# Fitting a minibinder to a RelE/StbE family toxin

How can a small protein cover nonpolar side chains, satisfy exposed backbone and accommodate both kinds of charge at once? That is the problem posed by this site on a bacterial mRNA interferase toxin of the RelE/StbE family, from a type II toxin-antitoxin system. Every structure and binding outcome here is computed, with nothing measured at the bench.

Target sequence: MYTLSWSNGFRRGFKKATRKDPVLQEKIFSALEKLSREPFDPSLKAHKLHGKLIGLWACQVEYDCRIVFTFDKDPDSGKDLIVLVDIGKHDEVY

Starting binder, 78 residues: EKPIRANEEEKRSLIKGIRFAVKTENGQMLETIAEEIVETELPEDIEKFIEIVKKHAEEDPRFNIFLEILDEKIKEHQ

Co-folded model of the target and the binder:
Amino acid sequence: MYTLSWSNGFRRGFKKATRKDPVLQEKIFSALEKLSREPFDPSLKAHKLHGKLIGLWACQVEYDCRIVFTFDKDPDSGKDLIVLVDIGKHDEVY
Amino acid sequence: EKPIRANEEEKRSLIKGIRFAVKTENGQMLETIAEEIVETELPEDIEKFIEIVKKHAEEDPRFNIFLEILDEKIKEHQ
């Protein structure tokens, strides 16, 4: 199980994406639960990013909404982390 | 009078997010949820939502963590 770390970029993207959209909000929460438990679940379609975004991953919440993240480890506790970097429409996060 | 702002789907979704965040001790997530509520909801709708969360806190005291964070955000918003 991974601990999710919410970056400021992800917080801003989350607020923008979910404002007046409770259906997307629920889908995002469901994706976050799944990402924390099984980041490679086929339904997430998690994949590595390339080019300028090398070292980052993306997974899908719905057709036009993606979460950008990376894997990390807390050096003090040894906990496995997923750092949530950004969320939004494909054109906005890539 | 319309329940659009007290939309059951939105309230159920928020409770799901809060439950996940308290279970995983994710304060960043709780703060983000609380900030969104304060920034987007009318005061009377916030009060109604607080009562819903209090009912959940009767069964799971970890929900009180969210209530404390929400109270702080309400004070900051004023």

The binder meets the toxin mainly through helices 1 and 2. Each step mutates the incumbent, the best design so far, and is judged against it. Mutations always refer to the binder.

## From the target's strand to its Pro22 region

Problem 1. What follows from Q28F, early in helix 2?

Solution. It is predicted to be severely damaging and is dropped. Binder Gln28 lies against target Trp6 and hydrogen-bonds to its backbone, whereas the variant has no reliable bound arrangement. A phenyl ring cannot make that bond, which may explain the loss.

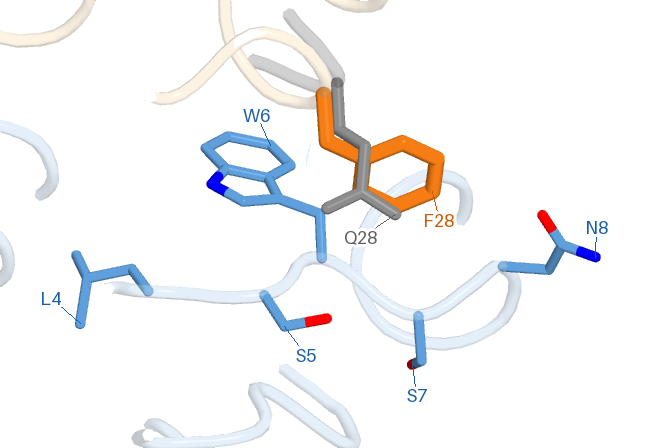
Q28F near target Leu4, Ser5 and Trp6, with the old side chain gray, the new one orange and target residues blue. Only one of the repeated predictions is pictured each time, with dashes for its possible hydrogen bonds; the text goes by what most predictions agree on, which may be fewer bonds.

Problem 2. How does E10Y, in helix 1, fare?

Solution. The variant is expected to be a much stronger binder and becomes the incumbent. Binder Glu10 touches only target Pro22, while Tyr10 also reaches target Gln25. The broad ring probably covers this surface better than a charged, flexible chain.

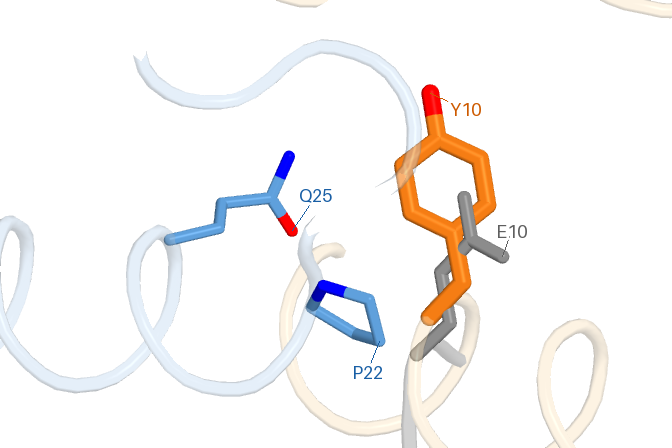
E10Y beside target Pro22 and Gln25.

Problem 3. What does E36Y do in helix 2?

Solution. It is predicted to destabilize the complex, so Glu36 stays. The glutamate contacts target Lys15 and forms a salt bridge with target Arg19. Tyrosine instead rests on the target's Lys15, Thr18 and Arg19 and hydrogen-bonds to the Thr18 backbone, while binder Glu9 loses touch with target Pro22. The new contacts apparently do not repay their cost.

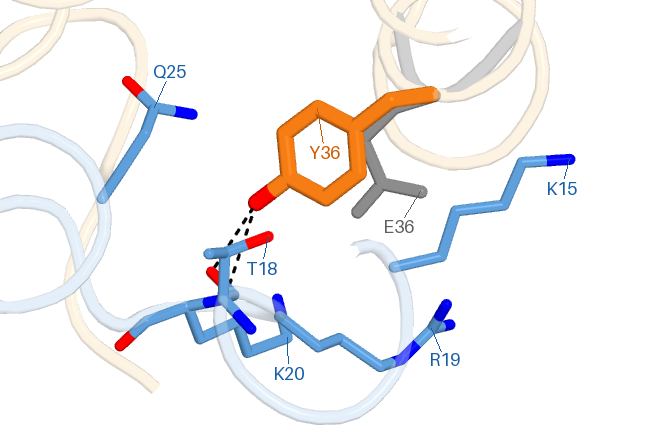
E36Y with target Lys15, Thr18 and Arg19.

## Along the binder's two helices

Problem 4. What is the effect of L14I, in helix 1?

Solution. A far weaker binder is expected, and Leu14 is retained. This leucine sits against target Gln25, but with isoleucine the binder cannot be placed with confidence. Moving the branch closer to the backbone may spoil the local fit, even at equal size.

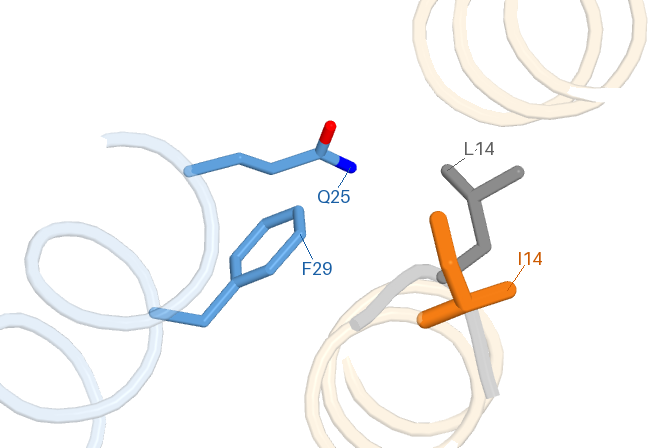
L14I near target Gln25 and Phe29.

Problem 5. How does the complex respond to S13T, also in helix 1?

Solution. The mutation is predicted to be highly damaging and is discarded. Binder Ser13 hydrogen-bonds to the target's Gln25 and Glu26 backbone. Threonine touches both, plus target Phe29, but makes neither bond, perhaps because its methyl group redirects the hydroxyl. Elsewhere, binder Glu31 gains a salt bridge to target Arg11, but binder Glu9 and Glu36 lose their links to target Pro22 and Arg19, respectively.

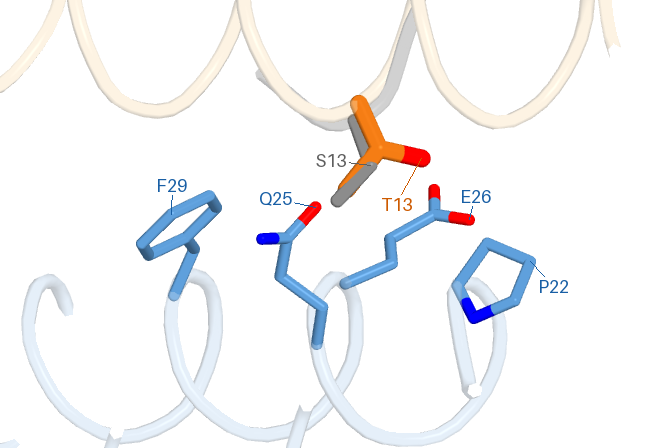
S13T among target Gln25, Glu26 and Phe29.

Problem 6. What comes of T32Y, in the middle of helix 2?

Solution. It is predicted to destabilize the complex greatly, leaving the incumbent in place. Binder Thr32 nestles among the target's Trp6, Arg11, Phe14 and Lys15, hydrogen-bonding to Arg11. No dependable complex emerges with tyrosine, whose ring is probably too large for this space.

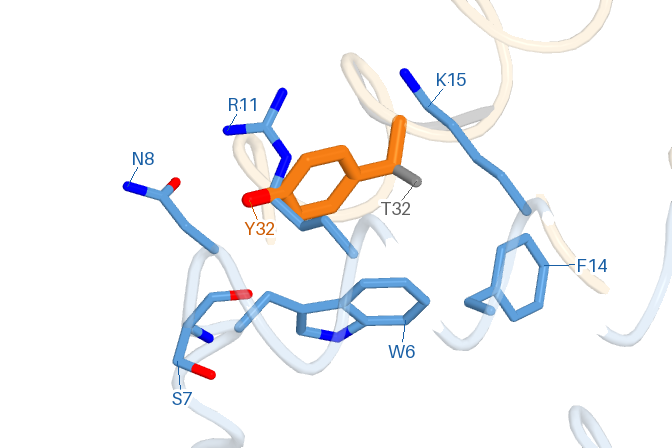
T32Y laid onto the earlier pose, near target Trp6, Arg11, Phe14 and Lys15.

Problem 7. How does E36F, in helix 2, compare with the incumbent?

Solution. It is predicted to be advantageous and is carried forward. Binder Phe36 trades the salt bridge for packing along the target's Lys15, Thr18 and Arg19. Binder Glu39 also loses its bridge to Arg19, but binder Tyr10 gains hydrogen bonds to the backbone of target Thr18, Arg19 and Lys20. Lysine and arginine have hydrocarbon stems that can support a ring. Since tyrosine covers the same residues in step 3, its hydroxyl may be the liability there.

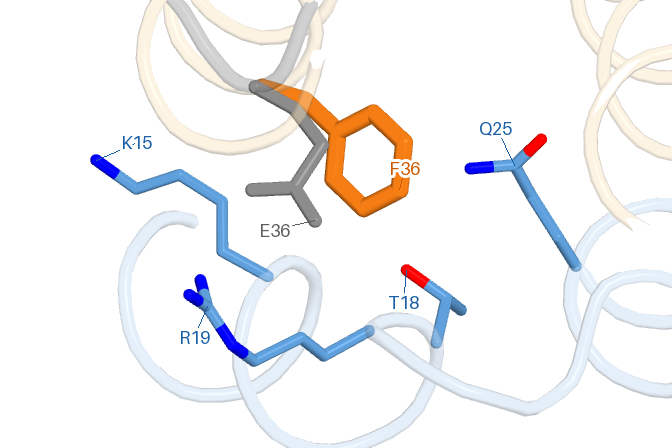
E36F with target Lys15, Thr18 and Arg19.

## Around target Trp6 and Lys20

Problem 8. What happens with Q28S, in helix 2?

Solution. This variant is expected to be a much weaker binder and is set aside. Serine only grazes target Trp6 and Arg11, giving up glutamine's bond to the Trp6 backbone, and binder Tyr10 loses its bond to target Lys20. Together with step 1, this suggests that position 28 needs both reach and a polar tip.

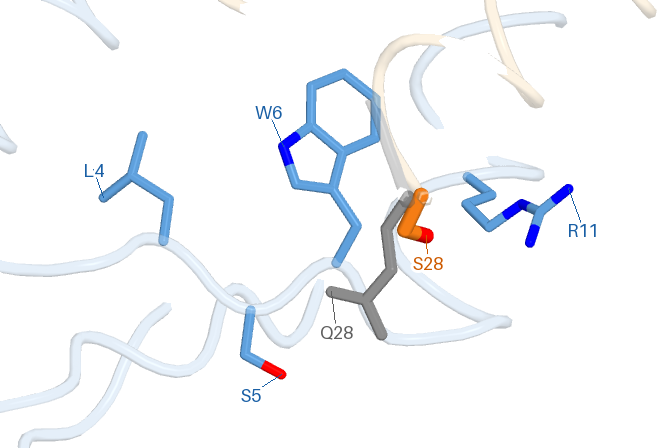
Q28S near target Leu4, Ser5, Trp6 and Arg11.

Problem 9. What does E1N do at the binder's N-terminus?

Solution. It is predicted to be tolerated, with no clear gain, so the incumbent stands. Binder Glu1 merely brushes target Lys20, and Asn1 finds no lasting partner. Binder Ser13 loses its packing against target Gln25 at no evident cost.

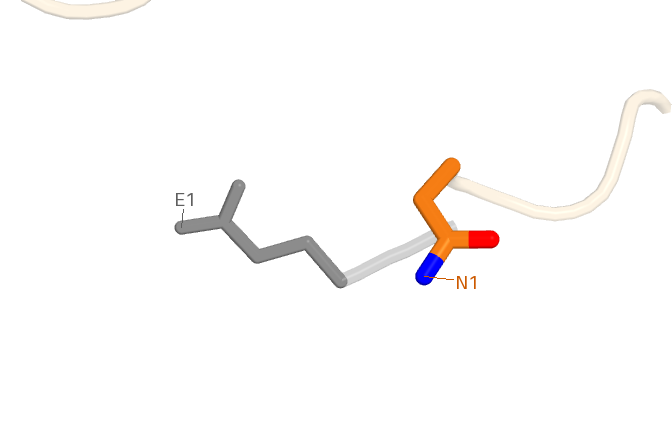
E1N with the old binder laid onto the new pose and no target residue close enough to draw.

Problem 10. How does M29V, in helix 2, turn out?

Solution. Severe destabilization is predicted, and Met29 stays. The methionine spans target Trp6 and Phe29, while the valine variant has no trustworthy placement. A short, branched side chain probably cannot reach both rings as flexible methionine does.

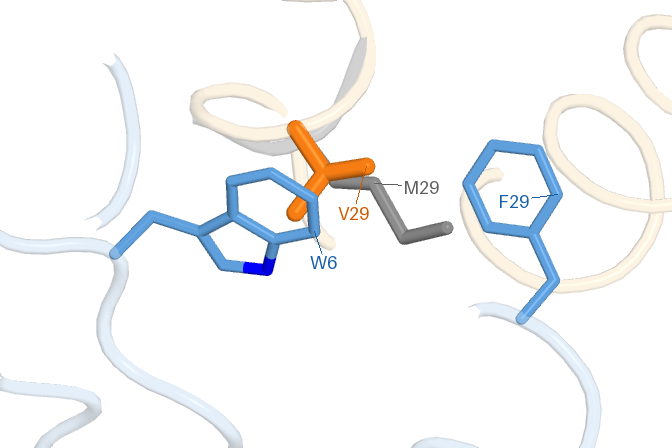
M29V laid onto the earlier pose, beside target Trp6 and Phe29.

Problem 11. What results from Y10Q/F36Y/T40F, across both helices?

Solution. The set is predicted to be roughly neutral and is not adopted. Binder Gln10 keeps contact with target Pro22 and hydrogen-bonds to target Gln25, but lacks tyrosine's bonds to the target backbone from Thr18 to Asp21. Binder Tyr36 adds a bond to that Thr18 backbone, and binder Phe40 covers target Lys15 and Arg19, where threonine only skims the arginine. Binder Ser13 again loses packing on Gln25. Gains and losses may cancel, but their shares cannot be separated.

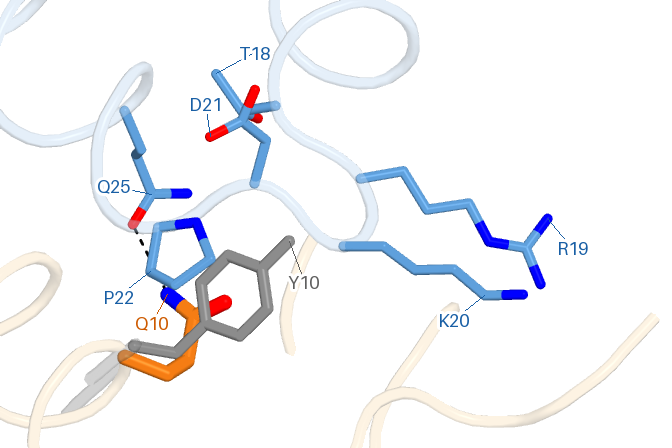
Y10Q beside target Thr18 through Pro22 and Gln25.

## Facing target Arg11 and Lys15

Problem 12. What is the outcome of E39K, late in helix 2?

Solution. It is predicted to be very damaging and is rejected. Binder Glu39 forms a salt bridge with target Lys15, and reversing its charge leaves the binding mode uncertain. Repulsion from this positively charged stretch of the toxin is a likely cause.

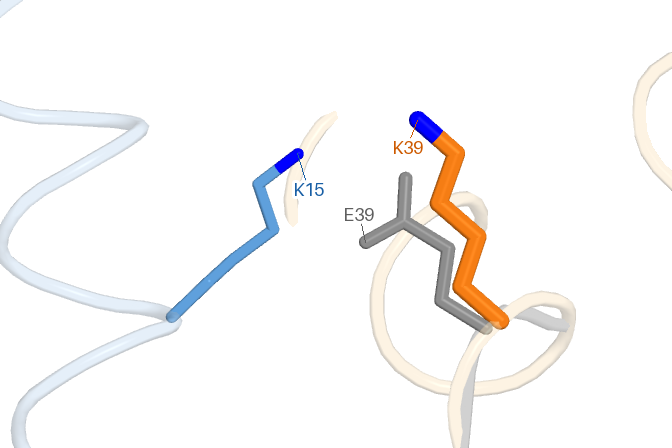
E39K laid onto the earlier pose, facing target Lys15.

Problem 13. Where does T32N, in helix 2, leave the design?

Solution. It is expected to be a far weaker binder, so Thr32 remains. Threonine fits against the target's Trp6, Arg11 and Phe14 and bonds to Arg11, but asparagine yields no convincing complex. With tyrosine also disfavored, hydrogen-bonding ability alone seems insufficient, and threonine's compact shape probably matters.

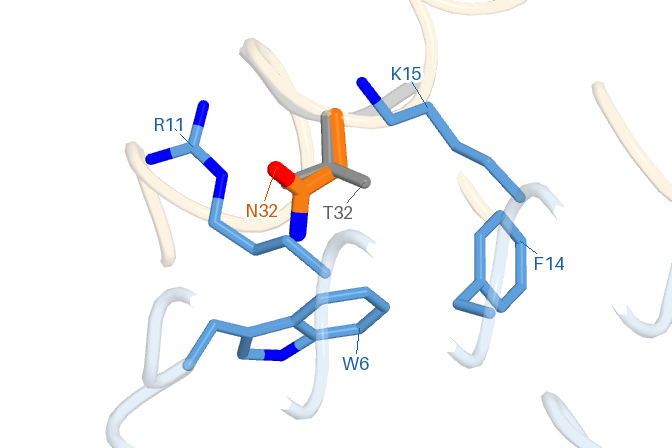
T32N laid onto the earlier pose, among target Trp6, Arg11, Phe14 and Lys15.

Problem 14. How does the neighboring mutation E31Q fare?

Solution. Predicted stability is about the same, and the incumbent is kept. Binder Glu31 has a salt bridge to target Arg11, which glutamine scarcely reaches. That bridge appears dispensable, perhaps because water competes well for both charges.

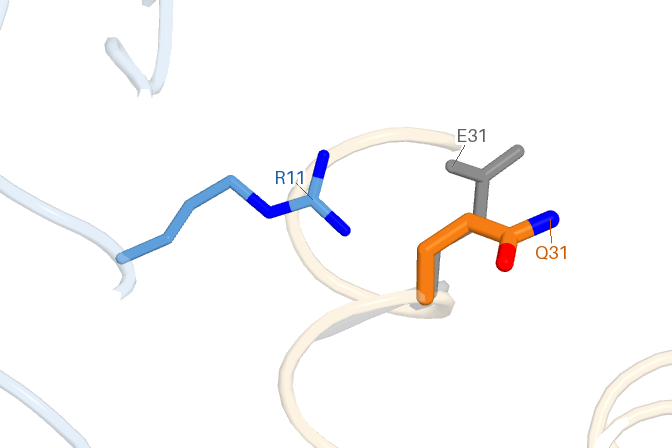
E31Q beside target Arg11.

## The target's Phe29 face and the binder's loops

Problem 15. What follows from F20D, in helix 1?

Solution. It is predicted to destabilize the complex sharply and is dropped. Binder Phe20 rests on the target's Leu4, Leu32 and Glu33, whereas the aspartate variant cannot be positioned reliably. The mutation probably both removes nonpolar packing and brings like charges together.

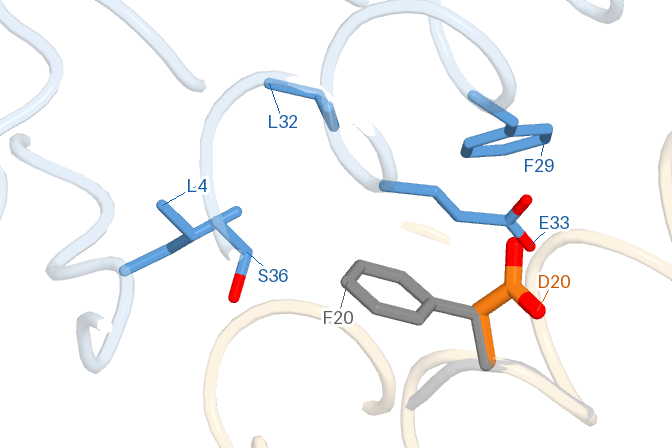
F20D laid onto the earlier pose, near target Leu4, Leu32 and Glu33.

Problem 16. What does M29R/E31Y/E35N do to helix 2's fit?

Solution. The combination is predicted to be severely damaging and is not kept. In the incumbent, Met29 contacts target Trp6 and Phe29, while Glu31 and Glu35 pair with target Arg11 and Lys15, respectively. The variant has no well-defined binding mode. Step 10 makes the loss of methionine a suspect, but no mutation is isolated here.

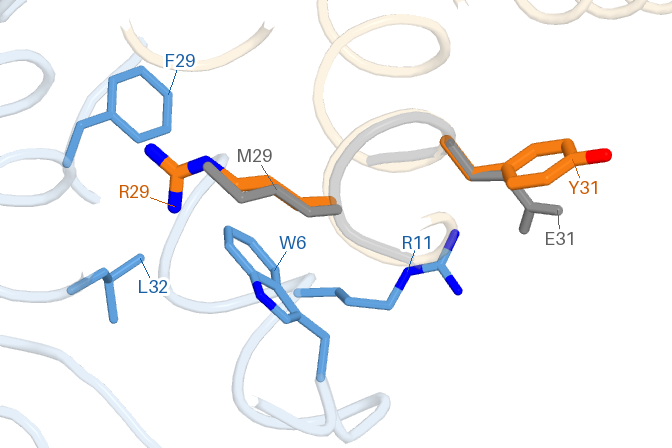
M29R/E31Y laid onto the earlier pose, with target Trp6, Arg11 and Phe29.

Problem 17. How does K16E/I33T/E35D, spanning both helices, compare?

Solution. A much weaker binder is expected, and the incumbent holds. Binder Lys16 pairs with target Glu26 and bonds to target Ser30, binder Ile33 touches target Phe29, and binder Glu35 pairs with target Lys15. The variant gives no credible bound structure. Charge reversal, reduced nonpolar surface and a shorter acid could each contribute.

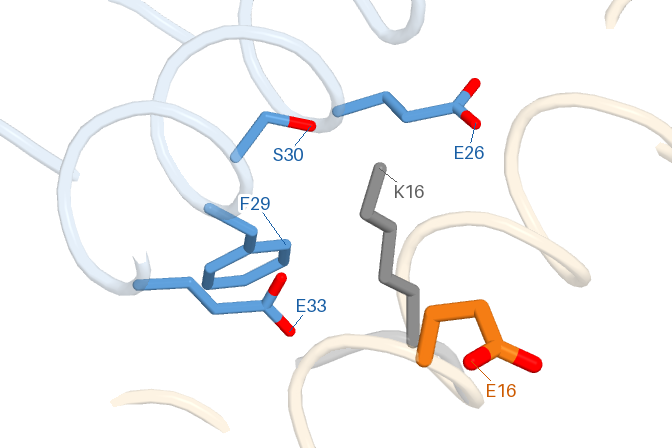
K16E laid onto the earlier pose, near target Glu26, Phe29 and Ser30.

Problem 18. What comes of E1N/N7T/E41F, all in binder loops?

Solution. The set is predicted to stabilize the complex and gives a new incumbent. Binder Asn1 lies against target Arg19, replacing a faint contact with target Lys20. Binder Thr7 just reaches target Pro22, where asparagine has no steady contact, and position 41 has no regular partner before or after. The backbones of binder Lys2 and Glu39 gain hydrogen bonds to Arg19, binder Leu14 regains contact with target Gln25, and binder Lys16 loses packing on target Glu26. E1N alone is neutral in step 9, so the gain seems to require at least one companion mutation, though the contacts do not show which.

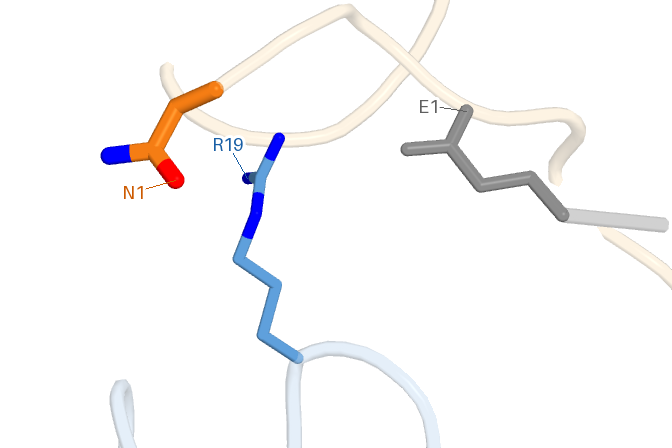
E1N beside target Arg19, with the old binder laid onto the new pose.

## The whole interface

The best design carries E1N/N7T/E10Y/E36F/E41F and is expected to be a far stronger binder than the start, with a confidently modelled interface.

Final sequence: NKPIRATEEYKRSLIKGIRFAVKTENGQMLETIAEFIVETFLPEDIEKFIEIVKKHAEEDPRFNIFLEILDEKIKEHQ

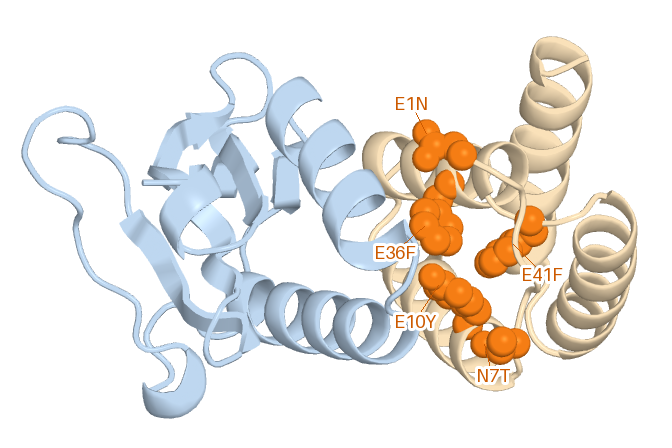
The final complex, with the target pale blue, the binder pale orange and side chains that differ from the start as orange spheres.

On binder helix 1, the predictions favor tyrosine at 10 to cover target Pro22 and bond to the nearby backbone, small polar Ser13 and nonpolar Leu14 beside target Gln25, and Phe20 over the target's leucines. On helix 2, they favor Gln28 reaching the backbone of target Trp6, flexible Met29 across the target's aromatic rings, and compact Thr32. Along the target's Lys15 and Arg19, they prefer a phenyl ring at binder position 36 and an acid at 39, while the charge at 31 appears optional.

The predictions argue against branching near the backbone at 13, 14 or 29, losing the amide at 28, enlarging 32, placing an acid at 20 and placing a positive charge at 39.